Side-chain changes in a minibinder against a Stentor DUF1279 protein

The target was the DUF1279 domain-containing protein from Stentor coeruleus: MASLFENWKKHLEEIGIDKNQIIKGTFVFTGIASLYVTSLWGLCYVLSPTRYLVNTIKWNYLTKAYENGMMKAKEAKFLQKMPEQYRGRLTLSFGEMLALKVVLAPVGLPFKVWLTVKIMQVTNQR

The starting binder was a 68-residue minibinder: SSKDLAEGFKEFFEIQFIIFALFNEIIQLASNKKGSKNAKKKFIKLFKKLLKAEPEQDDTAINILDEL

This is the structural model for those sequences.
């Protein structure tokens, strides 16, 4: 990670990209990514769409992502600290969110990046 | 611990920086139309790498939340 970060930093400096815009863009992207994850988690909490899709489409990639996401959710300590009343549903929906996020990444990542650019364009106008 | 939390935020922020840097490069290359073949090849390679990093980023985020 550190060497990858340094390589990209050098590359951006070579093509003359403003360092302040990169920092602002990173903060904007982080905010958008957080909203995306939170929204996706809320969707999974209300509808359980990932479990429905696993049982309906029977796609091995989705099933593997579902199993991996559920394993991570069950091991997450912050979820174990949640009020007992909601803990089960929060844990299941978090695992579903992780799985769906991975499967949707080829579309979700470009979407988050596109939205970041739109916000940067608006906030950079005089 | 504070040290583990700081390392988690550093890793998380570095991944976010890389994703944004990739996008900014693509925007500039598309605007110039110059070198678009080379930029397209680099984008596809890095985009695939970032897609494989999605589970790793999730692990980093969970570690941060667990430390809070």
């Amino acid at each position: 990670m550190a060497s990858l970060f340094e390589n990209w930093k050098k590359h951006l400096e070579e093509i003359g990209i403003d360092k302040n815009q990169i920092i602002k863009g990173t903060f904007v992207f982080t905010g958008i990514a957080s909203l995306y994850v939170t929204s996706l988690w809320g969707l999974c909490y209300v509808l359980s769409p990932t479990r429905y899709l696993v049982n309906t489409i029977k796609w091995n990639y989705l099933t593997k992502a579902y199993e991996n996401g559920m394993m991570k959710a069950k091991e997450a300590k912050f979820l174990q600290k949640m009020p007992e009343q909601y803990r089960g549903r929060l844990t299941l929906s978090f695992g579903e969110m992780l799985a769906l996020k991975v499967v949707l990444a080829p579309v979700g990542l470009p979407f988050k990046v596109w939205l970041t650019v739109k916000i940067m364009q608006v906030t950079n106008q005089r | 611990s504070s040290k583990d939390l700081a390392e988690g935020f550093k890793e998380f922020f570095e991944i976010q920086f890389i994703i944004f840097a990739l996008f900014n490069e693509i925007i500039q290359l598309a605007s110039n139309k110059k070198g678009s073949k080379n930029a397209k090849k680099k984008f596809i390679k890095l985009f695939k790498k970032l897609l494989k990093a999605e589970p790793e980023q999730d692990d980093t985020a969970i570690n941060i939340l667990d430390e809070l």

All structures and outcomes here were predicted by computer, not measured at the bench.

The first mutant changed binder glutamate 25 to isoleucine and aspartate 59 to leucine. Glu25 had touched target Trp8 and hydrogen-bonded to His11, while Asp59 formed a salt bridge with target Lys72. The calculation strongly disfavored the pair. No reliable binding mode emerged, perhaps because hydrocarbon side chains could make neither polar interaction.

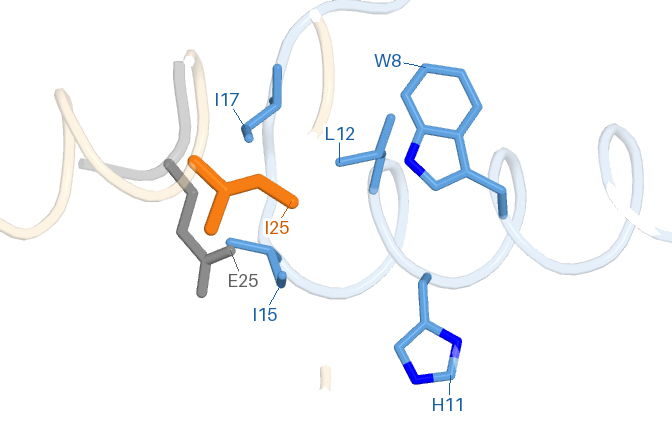
Binder glutamate 25 (gray) to isoleucine (orange), with target Trp8, His11 and Leu12 in blue. Throughout, dashed lines are the polar contacts of just the one model drawn; the discussion ignores those that don't recur across predictions.

Next came phenylalanine 20 to leucine with aspartate 66 to tyrosine. Phe20 had rested on target Ile22, Gly25 and Thr116, and Asp66 hydrogen-bonded to the target backbone at Lys77 and Phe78. The predicted loss was large. The binder could not be placed with confidence; reduced packing or lost hydrogen bonds may have been responsible.

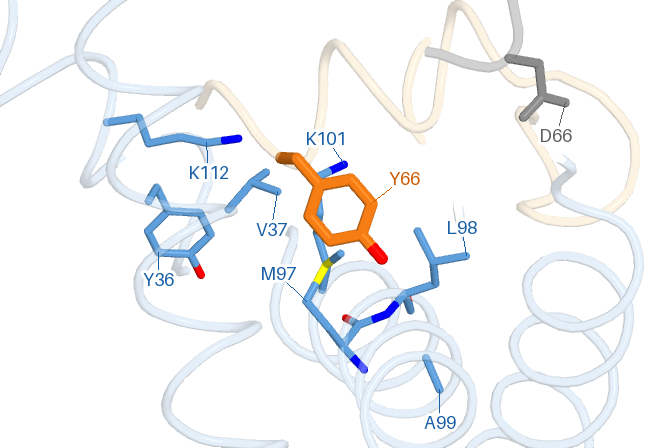
Aspartate 66 to tyrosine, with target Tyr36, Leu98 and Lys101.

Leucine 46 to isoleucine and leucine 51 to isoleucine involved residues lying against target Trp8 and the Ala105–Pro106 pair, respectively. The modelled interface was about as good as before. Ile46 let go of Trp8 while Ile51 added target Leu109, possibly an even trade, and the starting design remained the running best.

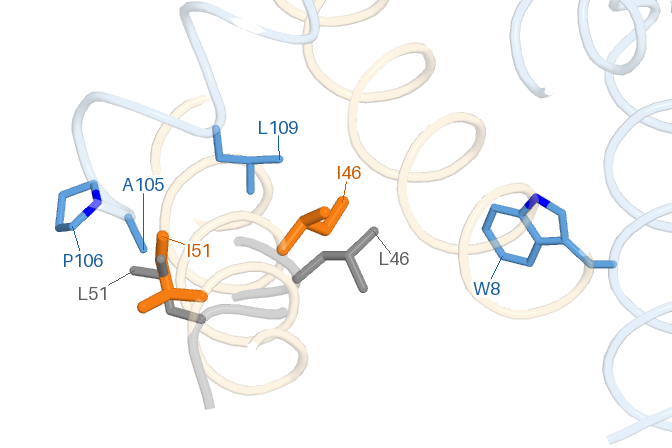
Leucines 46 and 51 to isoleucine, with target Trp8, Ala105, Pro106 and Leu109.

Phenylalanine 17 to valine was paired with phenylalanine 23 to valine. The former ring had touched target Phe5, Leu12 and Ile22, the latter Val113. The result was computed to be roughly neutral, and neither change was kept. The valines still reached Phe5 and Val113, suggesting that neither ring was essential in this design.

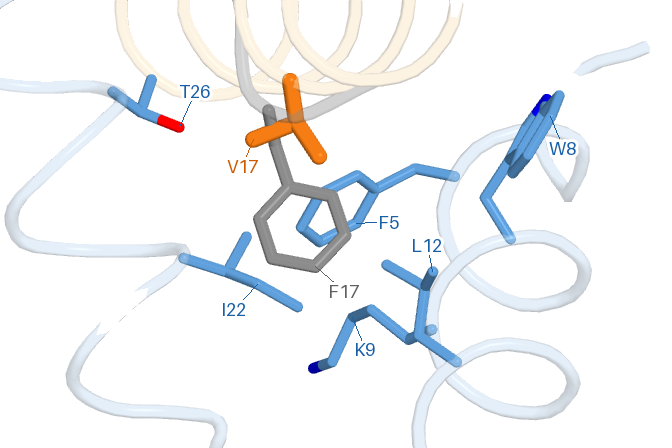
Phenylalanine 17 to valine, with target Phe5, Leu12 and Ile22.

Another mutant combined glutamine 16 to histidine with proline 55 to glutamate. Gln16 had leaned on target Phe29, and Pro55 only grazed target Lys72. The calculation favored this pair, which became the running best. His16 covered both Phe29 and Thr30, while binder Gln57 gained a hydrogen bond to target Lys101. Glu55 still scarcely reached Lys72. A flat ring may have fitted better at 16, or removing proline may have steadied the second helix.

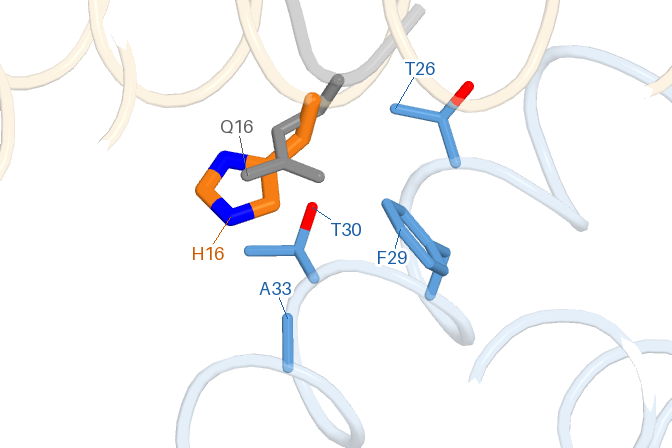
Glutamine 16 to histidine, with target Phe29 and Thr30.

On that background came phenylalanine 17 to histidine and leucine 65 to methionine. Phe17 had contacted target Phe5, Ile22 and Thr26, and Leu65 sat against target Phe78. The modelled interface deteriorated sharply. Yet His17 kept its neighbors and hydrogen-bonded to Thr26, while Met65 added target Phe94, so the contacts did not explain the result.

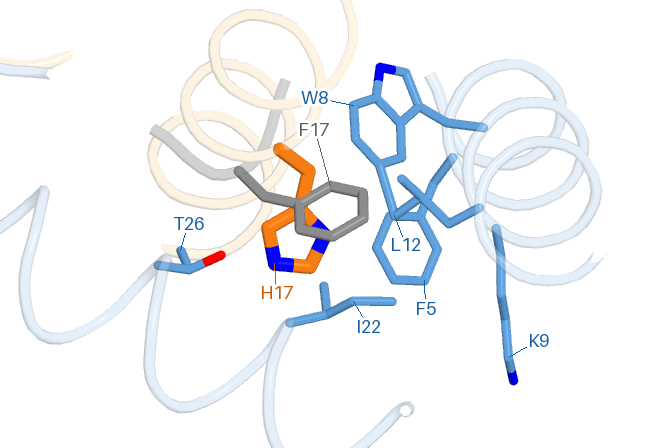
Phenylalanine 17 to histidine, with target Phe5, Ile22 and Thr26.

Phenylalanine 17 to histidine was then tried with histidine 16 to glutamine, replacing the ring that lay over target Phe29 and Thr30. This was computed to be unfavorable. Gln16 held both contacts, but His17 touched only target Phe5 and Ile22, missing Thr26. Either that missing contact or the reversal at 16 could have contributed.

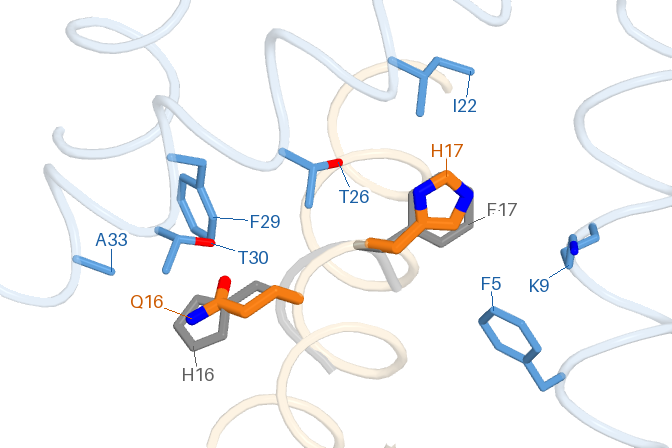
Phenylalanine 17 to histidine and histidine 16 to glutamine, with target Ile22, Thr26, Phe29 and Thr30.

The following mutant changed phenylalanine 23 to tryptophan and glutamate 54 to tyrosine. Phe23 had nestled among target Leu109, Pro110 and Val113, and Glu54 formed a salt bridge with target Lys101. The calculation heavily disfavored the combination. No dependable complex formed, possibly through crowding by the larger ring or loss of the charge.

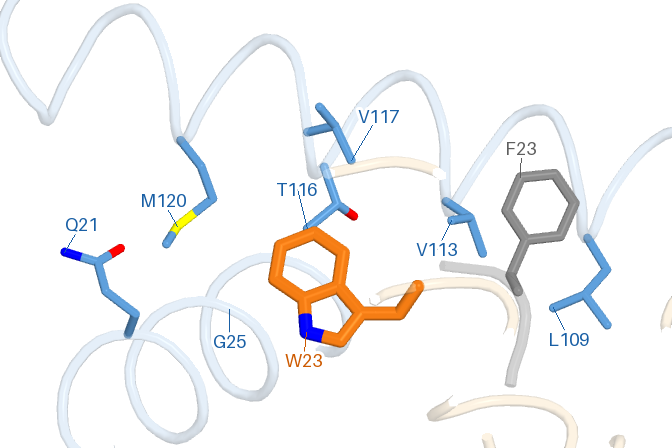
Phenylalanine 23 to tryptophan, with target Leu109, Val113 and Thr116.

Alanine 21 to phenylalanine accompanied leucine 50 to alanine. Ala21 had no consistent partner, whereas Leu50 met target Leu109. The pair was expected to reduce affinity. Phe21 reached target Trp8, His11 and Leu12, but Ala50 only brushed Leu109, and binder Glu54 lost its salt bridge to target Lys101. The added packing apparently did not cover those losses.

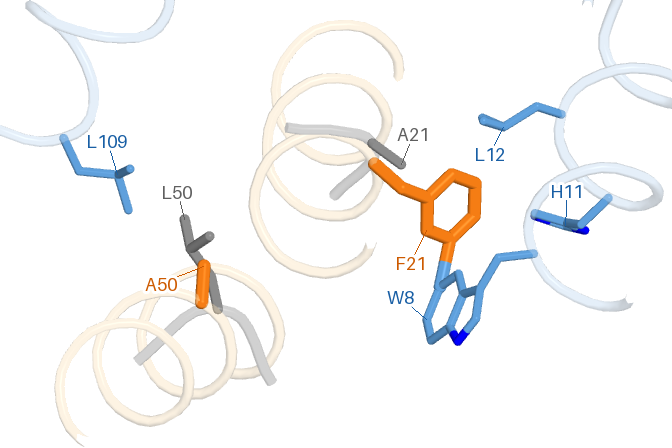
Alanine 21 to phenylalanine and leucine 50 to alanine, with target Trp8, His11, Leu12 and Leu109.

Four changes then came together: lysine 10 to leucine, phenylalanine 20 to tryptophan, leucine 50 to glutamine and aspartate 59 to glutamate. Lys10 had no regular partner; Phe20 touched target Gly25, Phe29 and Thr116, Leu50 met target Leu109, and Asp59 paired with target Lys72. A large predicted loss followed, leaving the binder's position uncertain. Extra bulk over Gly25 and a polar group against Leu109 were both plausible causes.

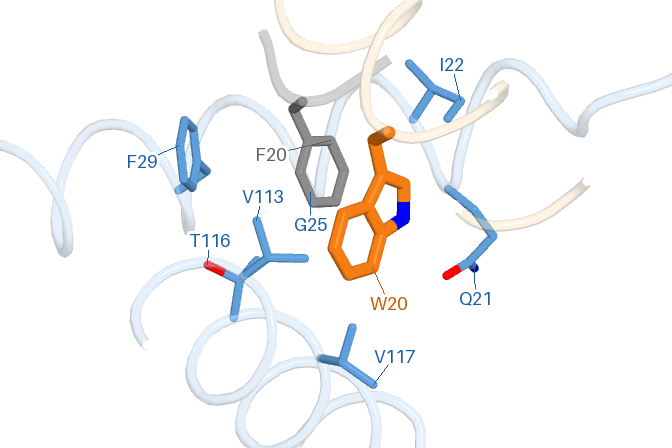
Phenylalanine 20 to tryptophan, with target Gly25, Phe29 and Thr116.

The next set was phenylalanine 12 to tyrosine, isoleucine 27 to valine, alanine 30 to glycine and leucine 50 to isoleucine. Only Phe12 and Leu50 had persistent contacts, with target Thr30 and Leu109 respectively. The modelled interface improved, and all four entered the running best. Both contacts survived, Tyr12 hydrogen-bonded to target Ser34, and binder Glu54 gained a salt bridge to target Lys112. The new hydroxyl may have helped, though it was never tested alone.

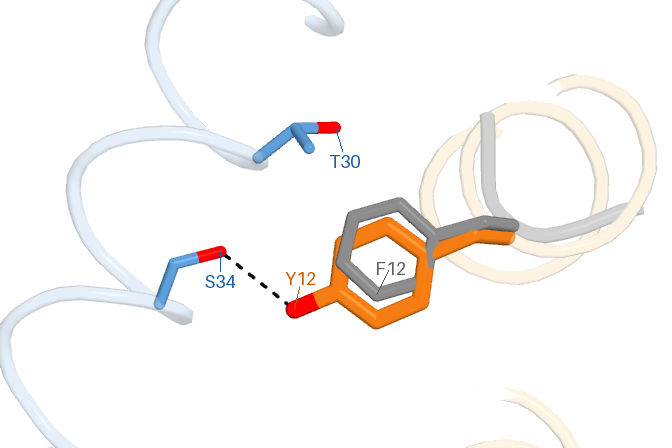
Phenylalanine 12 to tyrosine, with target Thr30 and Ser34.

Phenylalanine 13 to tyrosine, glutamate 14 to proline, phenylalanine 23 to tryptophan and aspartate 59 to glutamate followed. On the target, Phe13 had touched Thr26 and Phe27, Glu14 met Phe5, Phe23 the patch around Pro110, and Asp59 paired with Lys72. The set was computed to be very unfavorable. No trustworthy arrangement remained; proline within the first helix was one suspect among several.

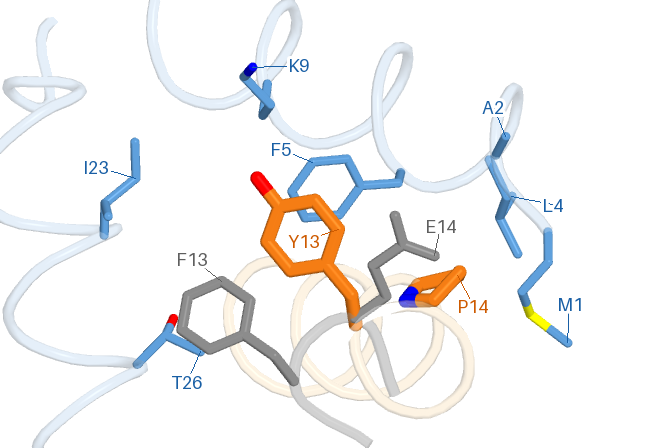
Phenylalanine 13 to tyrosine and glutamate 14 to proline, with target Phe5, Ile23 and Thr26.

Phenylalanine 13 to methionine and leucine 65 to glutamate altered the partners of target Thr26 and Phe27, and of target Phe78. Affinity was expected to fall substantially. The complex was poorly defined, perhaps because a flexible chain and a carboxylate suited those aromatic surfaces less well.

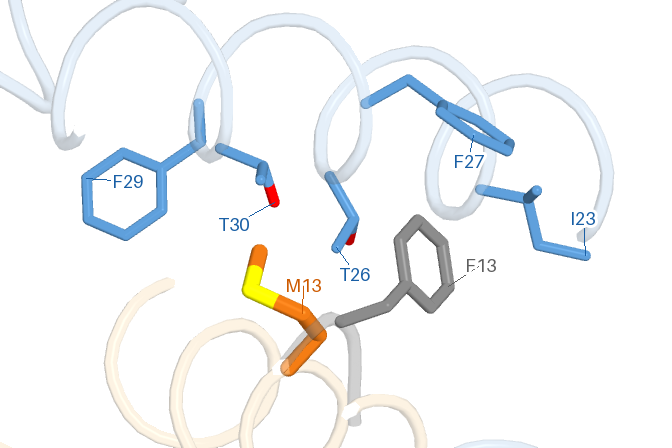
Phenylalanine 13 to methionine, with target Thr26 and Phe27.

Phenylalanine 13 to histidine came with histidine 16 to isoleucine. Between them, the old residues had covered target Thr26, Phe27, Phe29, Thr30 and Ala33. The calculation strongly disfavored the mutant. The binder shifted, His13 hardly reached Thr26, Ile16 kept only Phe29, and binder Tyr12 lost its bond to target Ser34. The original rings may have helped position this helix.

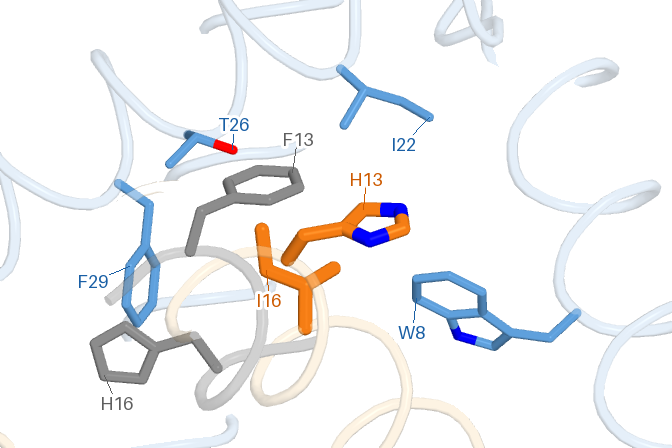
Histidine 16 to isoleucine and phenylalanine 13 to histidine, with target Thr26 and Phe29.

Phenylalanine 13 to glutamine was combined with phenylalanine 20 to threonine. Phe13 had lain on target Thr26 and Phe27, and Phe20 on target Gly25, Phe29, Val113 and Thr116. The predicted loss was severe. No convincing placement was found, probably because smaller polar residues could not cover this largely nonpolar surface.

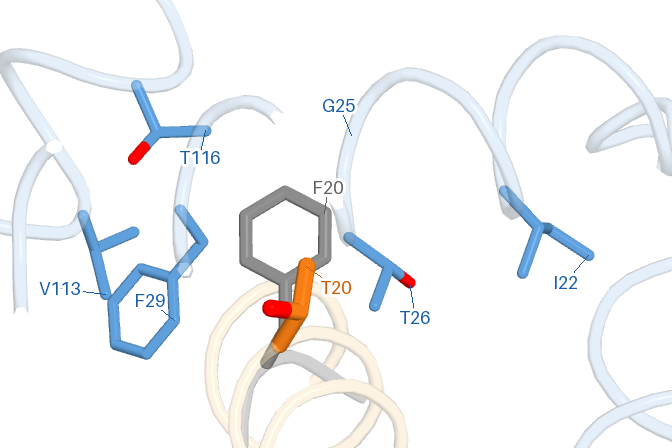
Phenylalanine 20 to threonine, with target Gly25, Phe29, Val113 and Thr116.

Aspartate 59 to tyrosine and aspartate 66 to glutamine replaced the acids that engaged target Lys72 and the Lys77–Phe78 backbone. The calculation saw little difference, so the running best stood. Tyr59 lay along Lys72, binder Asp58 picked up the salt bridge, and Gln66 still bonded to the Phe78 backbone, which together may have compensated.

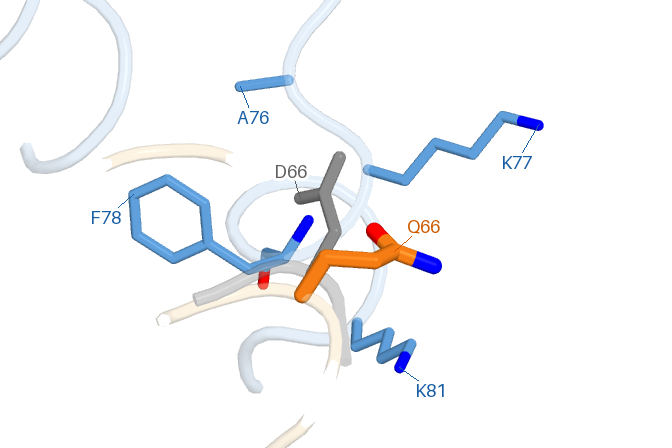
Aspartate 66 to glutamine, with target Lys77, Phe78 and Lys81.

Glutamate 55 to valine was tested with leucine 65 to glutamine. By now Glu55 formed a salt bridge with target Lys72, while Leu65 still met target Phe78. The modelled interface deteriorated greatly, with no well-defined binding mode. Losing either the charge pair or the hydrophobic contact could have accounted for it.

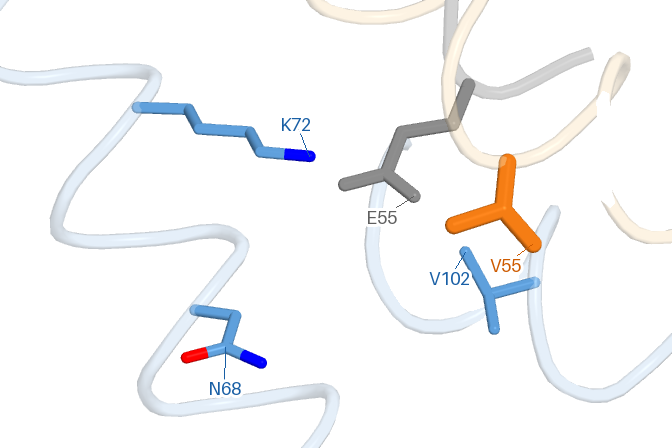
Glutamate 55 to valine, with target Asn68, Lys72 and Val102.

Then came glutamine 28 to arginine and glutamate 54 to glycine. Gln28 had only skimmed target Ile15, whereas Glu54 bridged target Lys101 and Lys112 and touched Leu109. This was computed to be highly unfavorable. Neither new residue held a contact, and the binder moved. Glycine removed the salt bridges and may also have loosened the helix.

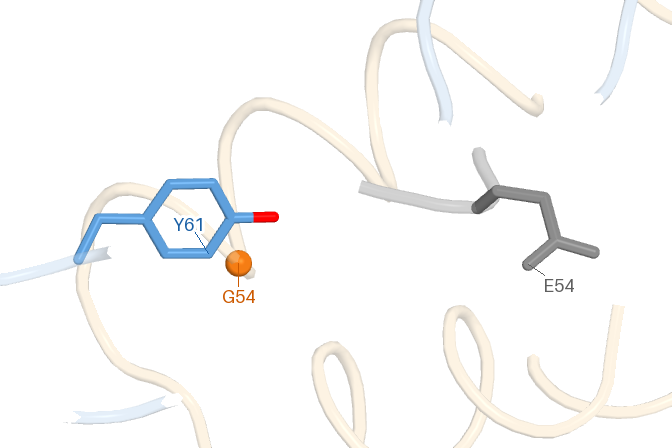
Glutamate 54 to glycine, with target Tyr61.

Phenylalanine 17 to histidine was paired with glutamine 57 to alanine. Phe17 had touched target Phe5, Trp8, Lys9, Leu12, Ile22 and Thr26; Gln57 no longer had a stable partner. The outcome was a predicted gain, and both changes were kept. His17 rested on Ile22 and hydrogen-bonded to Thr26, while Ala57 made no lasting contact. That bond had also appeared in the strongly disfavored Met65 mutant, so the accompanying change or the background probably mattered, perhaps through alanine's preference for helices.

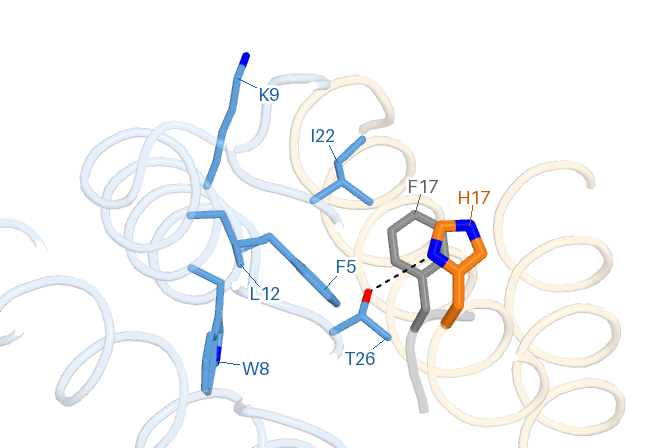
Phenylalanine 17 to histidine, with target Trp8, Ile22 and Thr26.

This mutant was the best overall, and the calculation favored it greatly over the start: SSKDLAEGFKEYFEIHHIIFALFNEIVQLGSNKKGSKNAKKKFIKLFKKILKAEEEADDTAINILDEL

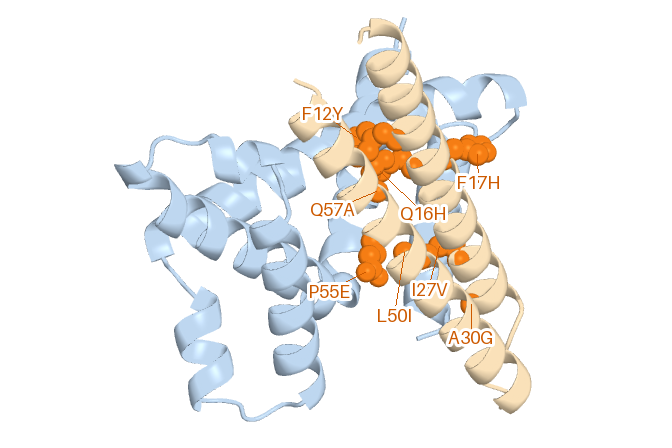
The final complex, with the target pale blue, the binder pale orange and side chains that differ from the start as orange spheres.

The predictions favored a first helix that laid binder Phe13 and Phe20 against target residues 25 to 29, with a hydrophobic residue at 23 facing target Val113. Polar rings accompanied them: Tyr12 bonded to target Ser34, His16 covered target Phe29 and Thr30, and His17, favored in only one combination, bonded to target Thr26.

On the second helix, they favored nonpolar Phe47, Ile50, Ile62 and Leu65 against target Pro106, Leu109, Phe94 and Phe78, respectively. Acids at binder positions 54, 55, 58 and 59 met target Lys72, Lys101 and Lys112, although the charge at 59 was dispensable in one mutant, and position 66 suited an acceptor for backbone hydrogen bonds. Replacing binder Phe13, Phe20, Glu54 or Leu65, or putting tryptophan at 23, always accompanied large predicted losses. Those changes looked best avoided, although none was tested alone.